Interviewer: The target is a STAS/SEC14 domain-containing protein from Bacillales: MDKTNNLSTVKEHDLVITHLTGNISVDDVNHWYDDFISVCQPLLDNGQKFKLLVNRLPYQAEHFTVQKTWREKFFNDSLLKQCNAIAFVIESGDVMSHLKETYTSEKVQFFNDYSEAHQWITNFTAS

The starting binder is a nanobody, numbered sequentially: QVQLQESGGGLVQAGGSLRLSCAASGSISRNNVMGWYRQAPGKQREFVAISFGDYINPAGSVKGRFTISRDNAKNTVYLQMNSLEPEDTAVYYCNVMYRHEVYWGQGTQVTVSA

Where does it sit?

Designer: CDR3 lies against the target's strand residues Val10 to Glu12 and Ile17, and helical Asp35 and Val39. CDR1 and CDR2 cover target Thr4, Asn6, His19, Leu57 and Pro58, while CDR2 and the framework meet the target helix bearing Tyr114, Ser115 and His118. Every structure and outcome here is computed, and none is measured.

Interviewer: The first trial is p.Asn57Asp, in CDR2.

Designer: Asn57 hydrogen-bonds to the backbone of target Tyr114 and Ser115. The mutation is predicted to be damaging. Aspartate only grazes Tyr114, and several other contacts disappear. Its negative charge may be unwelcome near target Asp113.

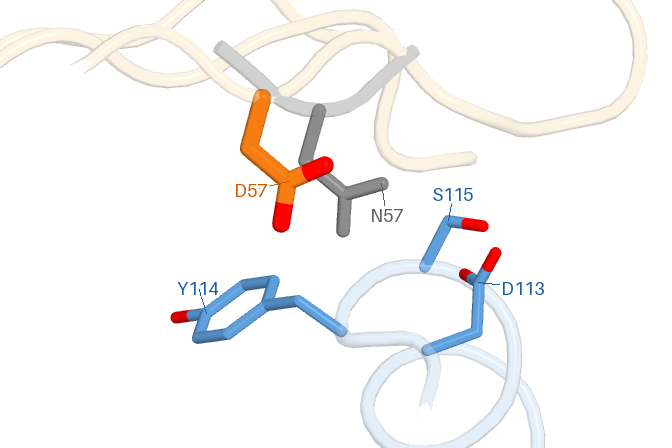
Binder p.Asn57Asp beside target Asp113, Tyr114 and Ser115, with the old side chain gray, the new one orange and target residues blue. These views use one predicted model apiece and draw its polar contacts as dashes; only those that persist from model to model count as bonds in the text.

Interviewer: What about p.Asp54Glu, also in CDR2?

Designer: Asp54 just brushes target Asp2. Predicted binding is essentially unchanged. Glutamate keeps the charge and finds no lasting partner, so we stay with the starting design.

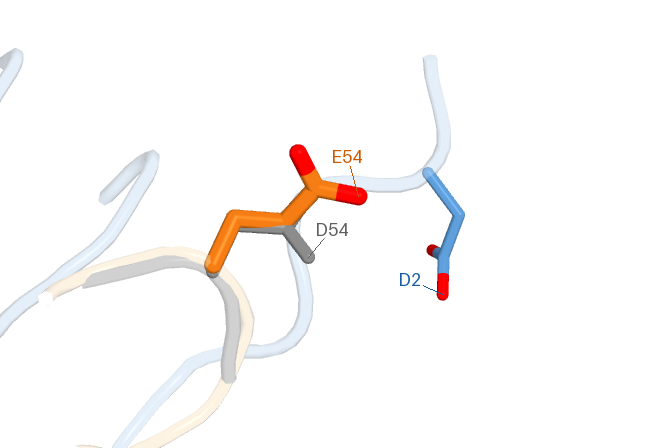
Binder p.Asp54Glu near target Asp2.

Interviewer: And p.Met97Glu, in CDR3?

Designer: Met97 rests on target Val10 and Ile17. Computed binding goes up, making this the best design so far. Glutamate keeps the Val10 contact and hydrogen-bonds to target His19. That polar pairing probably outweighs losing the Ile17 contact and binder Asn31's backbone bond to target Asn6.

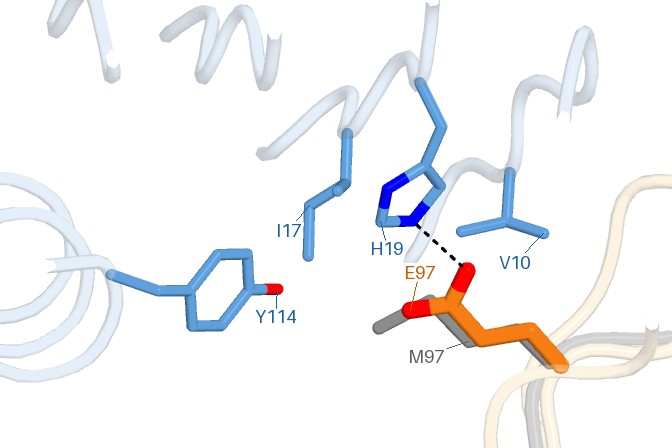
Binder p.Met97Glu with target Val10, Ile17 and His19.

Interviewer: Next comes p.Phe52Leu + p.Tyr55Glu + p.Asn57Arg.

Designer: In CDR2, Phe52 touches target Asn6 and Thr21, Tyr55 covers target Leu57 and Pro58, and Asn57 has its backbone bonds. The combination is expected to reduce affinity. Leucine retains only Asn6, glutamate only Pro58, and arginine makes glancing contacts. All three lose something, so none can be singled out.

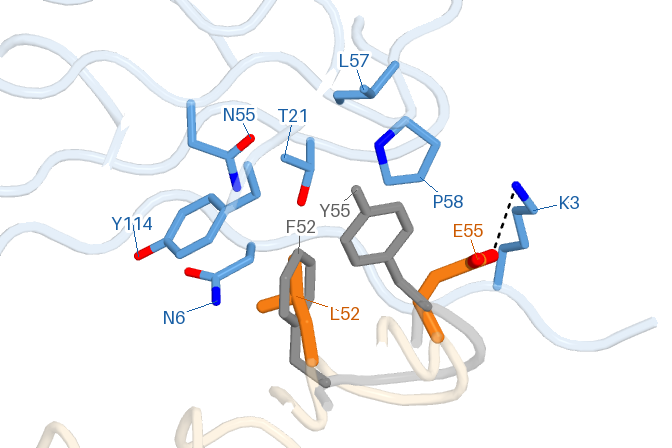
Binder p.Phe52Leu + p.Tyr55Glu with target Asn6, Thr21, Leu57 and Pro58.

Interviewer: How does p.Val33Phe fare in CDR1?

Designer: Val33 sits against target His19. Predicted binding is reduced, although phenylalanine touches both His19 and target Asn6, and Asn31 regains its bond. The contacts don't explain this; the ring may be too bulky here.

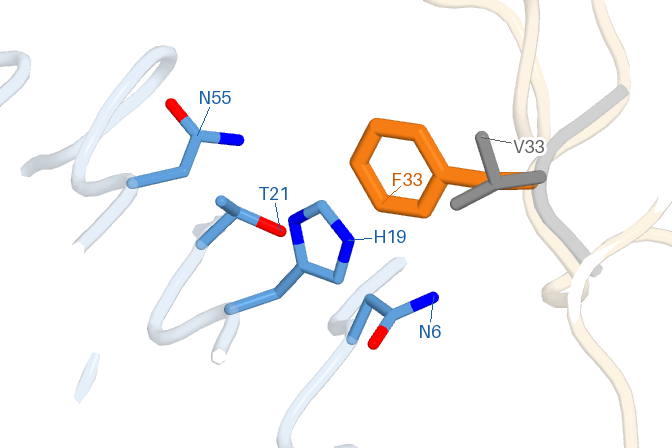
Binder p.Val33Phe with target Asn6 and His19.

Interviewer: Nearby is p.Arg30Thr.

Designer: Arg30 skims target Asp2 and Thr4. The swap is predicted to be tolerated, but isn't kept. Threonine makes no stable contact, suggesting that arginine contributes little in this design.

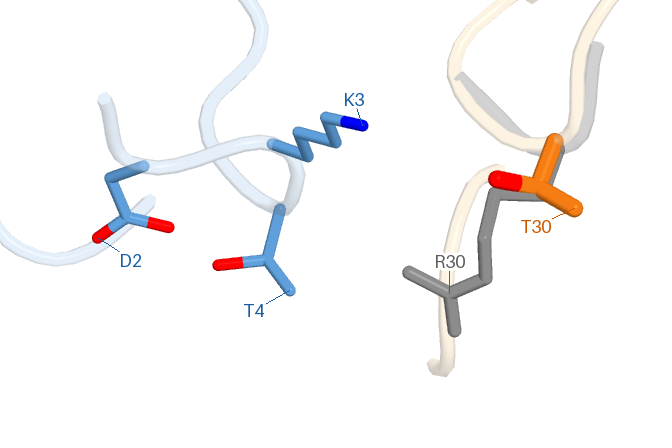
Binder p.Arg30Thr near target Asp2 and Thr4.

Interviewer: What of p.Val33Pro + p.Arg99Phe + p.His100Ile?

Designer: Val33 touches target His19, and Arg99 in CDR3 has no regular partner. His100 lies against target Asp35 and Val39, hydrogen-bonds to Asp35, and pairs backbone to backbone with target Lys11. Computed binding goes down sharply. No reliable placement emerges. Isoleucine cannot replace histidine's side-chain bond, a plausible cause, though the mutations aren't separated.

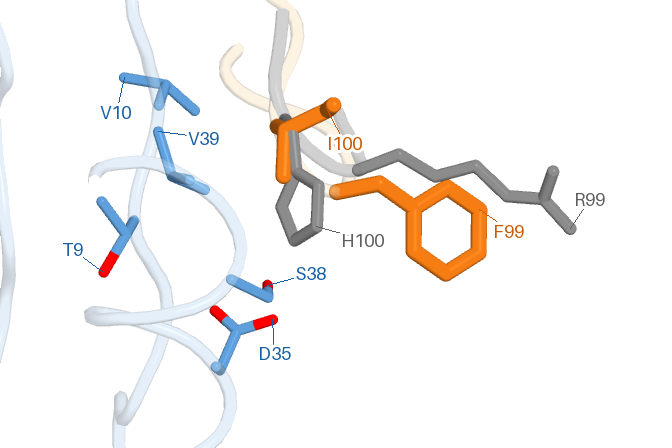
Binder p.Arg99Phe + p.His100Ile, overlaid on the earlier pose, with target Val10, Asp35 and Val39.

Interviewer: And p.Val33Pro + p.Phe52Ile + p.Tyr55Trp?

Designer: The old residues meet target His19, Asn6 and Thr21, and Leu57 and Pro58, respectively. This set is predicted to be advantageous and becomes the best design so far. Proline keeps His19, isoleucine keeps Asn6, and tryptophan adds target Tyr114, which binder Asn57 now also leans on. Binder Arg30 forms a salt bridge with target Asp2, and Asn31 bonds to Asn6 again. The loops may seat better together. Evidently proline alone doesn't account for the previous trial.

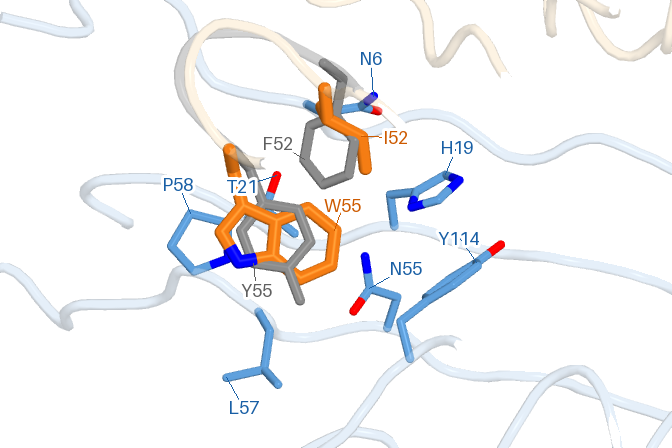
Binder p.Phe52Ile + p.Tyr55Trp with target Asn6, Leu57, Pro58 and Tyr114.

Interviewer: Then p.Arg30Asp + p.Asn57Gly + p.Glu97Ile?

Designer: Arg30 pairs with target Asp2, Asn57 holds target Tyr114 and Ser115, and Glu97 engages target Val10 and His19. Predicted binding is greatly reduced, and the complex has no dependable arrangement. Removing three polar anchors at once, while placing an acid near Asp2, may be responsible.

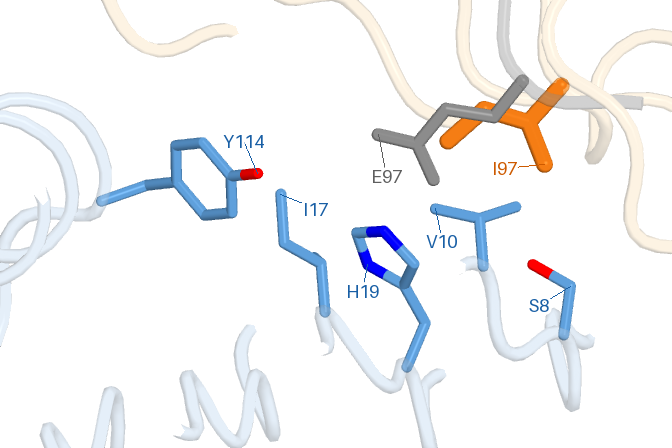
Binder p.Glu97Ile with target Val10, Ile17 and His19.

Interviewer: What does p.Gly53Asn do in CDR2?

Designer: Gly53 has no consistent target contact. Computed binding stays about level, so glycine remains. Asparagine only brushes target Asp2 and Thr4, apparently too lightly to matter.

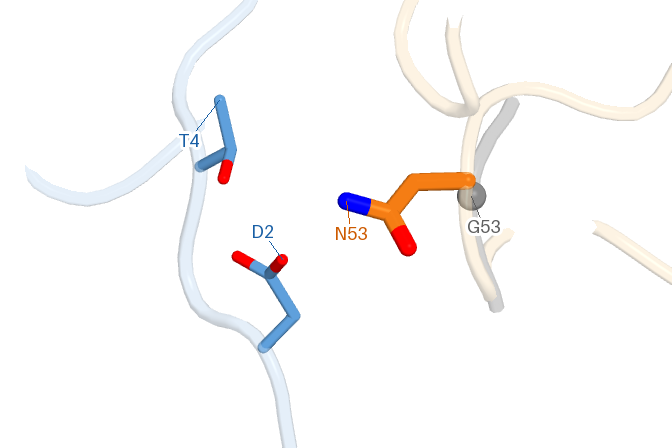
Binder p.Gly53Asn near target Asp2 and Thr4.

Interviewer: And p.Asn57Ser?

Designer: Asn57 rests on target Tyr114 and bonds to the backbone there and at Ser115. Serine is predicted to be tolerated, though it isn't adopted. It hardly reaches Tyr114, so those bonds seem dispensable here. That suggests aspartate's earlier cost came more from its charge.

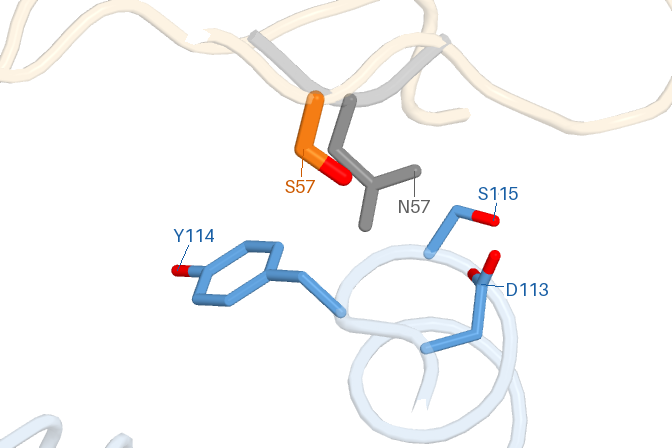
Binder p.Asn57Ser beside target Asp113, Tyr114 and Ser115.

Interviewer: How about p.Asp54Thr?

Designer: Asp54 now has no lasting contact with the target. The mutation is expected to reduce affinity. Threonine has none either, so contacts offer no explanation. Since glutamate was tolerated, charge or loop shape could matter.

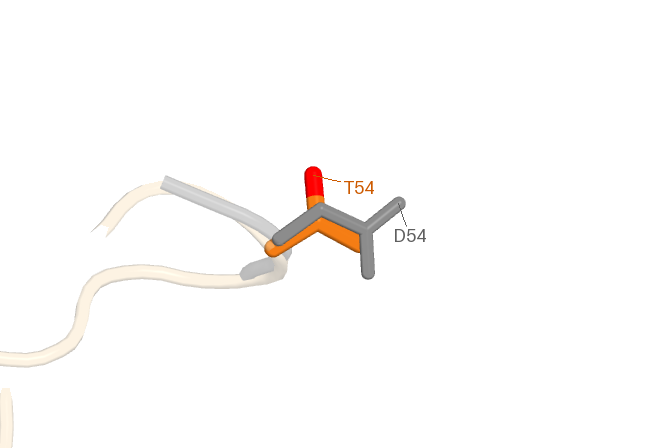
Binder p.Asp54Thr, with no target residue close enough to draw.

Interviewer: Consider p.Pro33Gln + p.His100Trp + p.Val102Phe.

Designer: Pro33 touches target His19, His100 engages target Lys11, Asp35 and Val39, and Val102 lies on target Val10 and Glu12. The trio is predicted to be severely damaging. The binder finds no convincing position. Two larger rings might crowd CDR3 off the strand, but glutamine could contribute too.

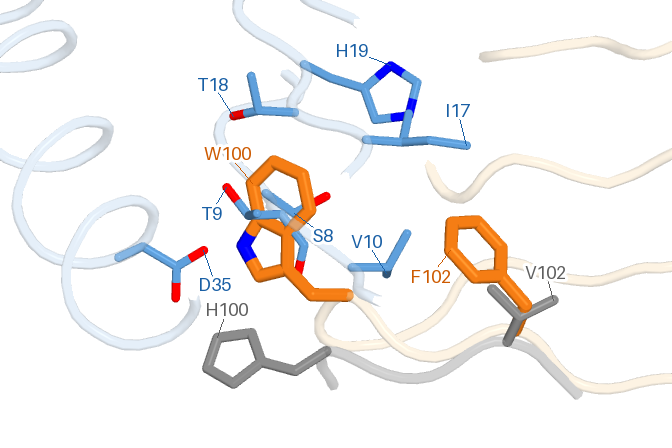
Binder p.His100Trp + p.Val102Phe, overlaid on the earlier pose, with target Val10, Ile17 and Asp35.

Interviewer: And p.Asn57Leu + p.Ala59Ile + p.Glu97Pro?

Designer: Asn57 holds target Tyr114 and Ser115, Ala59 grazes Ser115, and Glu97 meets target Val10 and His19. Computed binding goes down steeply, leaving no trustworthy structure to inspect. Proline cannot make glutamate's bond and may distort the base of CDR3, while the CDR2 mutations add bulk beside the helix.

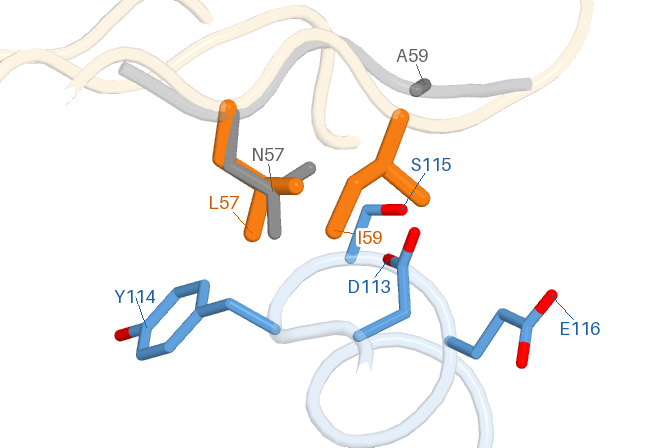
Binder p.Asn57Leu + p.Ala59Ile, overlaid on the earlier pose, with target Asp113, Tyr114 and Ser115.

Interviewer: What happens with p.Arg30Tyr + p.Asn31Tyr + p.Glu97Phe?

Designer: Arg30 pairs with target Asp2, Asn31 touches target Thr4 and bonds to Asn6, and Glu97 bonds to target His19. Predicted binding is strongly reduced. Tyr30 finds no partner, Tyr31 covers target Thr4, Asn5 and Gly22, and Phe97 covers target Val10, Ile17 and His19. Yet the old polar links vanish, along with those from binder His100 to target Lys11 and binder Trp104 to target Glu12. Extra packing apparently cannot compensate.

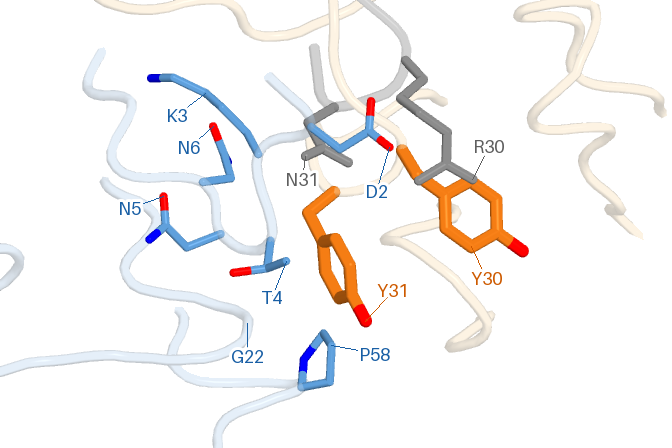
Binder p.Arg30Tyr + p.Asn31Tyr with target Asp2, Thr4, Asn5 and Gly22.

Interviewer: Next is p.Asn31Ser + p.Gly53Asn + p.Pro58Tyr.

Designer: Asn31 contacts target Thr4 and Asn6, Gly53 has no partner, and the binder's Pro58 skims target Ser115. These mutations are expected to enhance affinity, giving a new best design so far. Ser31 keeps the backbone bond to Asn6, Asn53 rests on Thr4 and bonds to its backbone, and Tyr58's backbone bonds to Ser115. Binder Asn57 trades its Tyr114 bond for one with target Asp113. Asn53 alone made little difference, so perhaps the smaller serine gives it room.

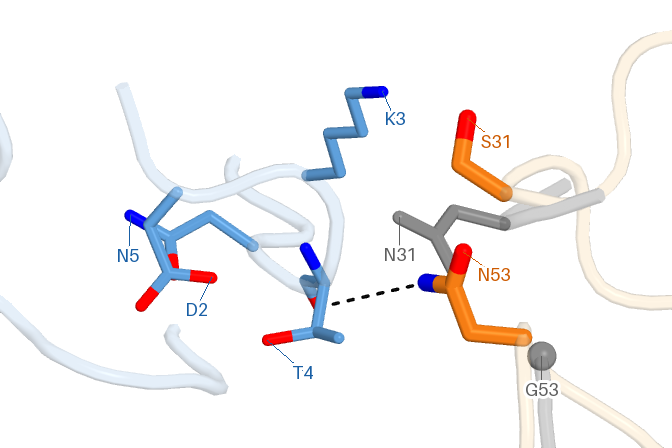
Binder p.Asn31Ser + p.Gly53Asn with target Asp2, Thr4 and Asn5.

Interviewer: What about p.Trp55Tyr?

Designer: Trp55 spans target Leu57, Pro58 and Tyr114. Predicted binding is virtually unchanged, and tryptophan stays. Tyrosine reaches the same three residues, so either ring seems sufficient.

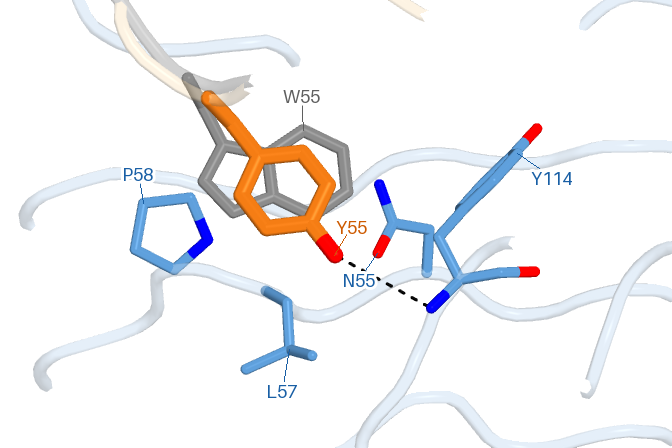
Binder p.Trp55Tyr with target Leu57, Pro58 and Tyr114.

Interviewer: And p.Trp55Gln?

Designer: Tryptophan covers that same patch, and with glutamine computed binding goes down. Glutamine bonds to the backbone of target Leu57 and touches target Pro58, but misses Tyr114. Binder Ile52 also loses target Asn6, and binder Asn57 loses target Asp113. This largely nonpolar surface seems to prefer a ring to an added hydrogen bond.

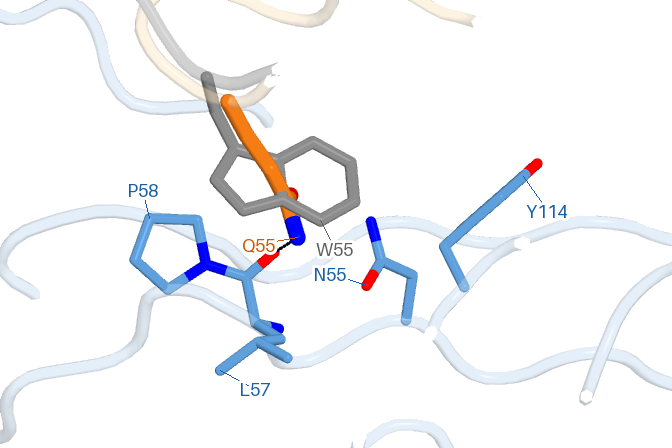
Binder p.Trp55Gln with target Leu57, Pro58 and Tyr114.

Interviewer: Which design is best overall?

Designer: The one carrying p.Asn31Ser + p.Val33Pro + p.Phe52Ile + p.Gly53Asn + p.Tyr55Trp + p.Pro58Tyr + p.Met97Glu. Its predicted binding is greatly improved over the start, and its interface is modelled with confidence.

Its sequence is: QVQLQESGGGLVQAGGSLRLSCAASGSISRSNPMGWYRQAPGKQREFVAISINDWINYAGSVKGRFTISRDNAKNTVYLQMNSLEPEDTAVYYCNVEYRHEVYWGQGTQVTVSA

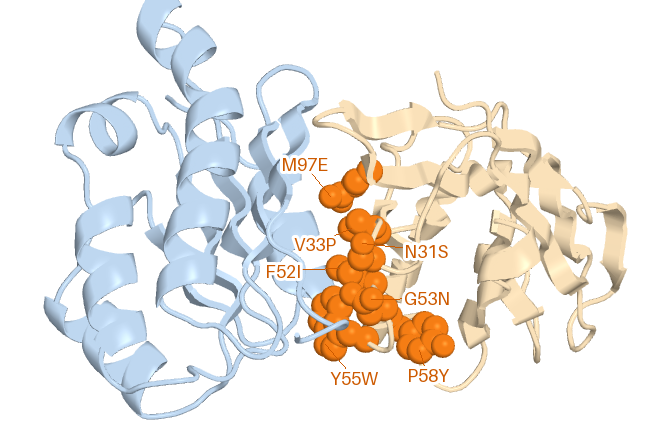
The final complex, with the target pale blue, the binder pale orange and side chains that differ from the start as orange spheres.

Interviewer: What does this target want from a binder?

Designer: The predictions favor glutamate at binder position 97, facing target His19, and an aromatic ring at 55, over target Leu57, Pro58 and Tyr114. They favor a compact residue at 33 and a small, neutral polar one at 57. Binder Ser31, Asn53 and Tyr58 help as a group, bonding to the target's N-terminal loop and Ser115.

The retained core has binder His100, Val102 and Trp104 along target Val10 to Glu12, with His100 also reaching Asp35. Binder Tyr37, Phe47 and Ile50 lie on the helix from target Tyr114 to His118.

The predictions argue against aspartate at 57, phenylalanine at 33, threonine at 54 and glutamine at 55. They also disfavor trading Glu97 or His100 for hydrophobic residues, although that evidence comes only from combined mutations.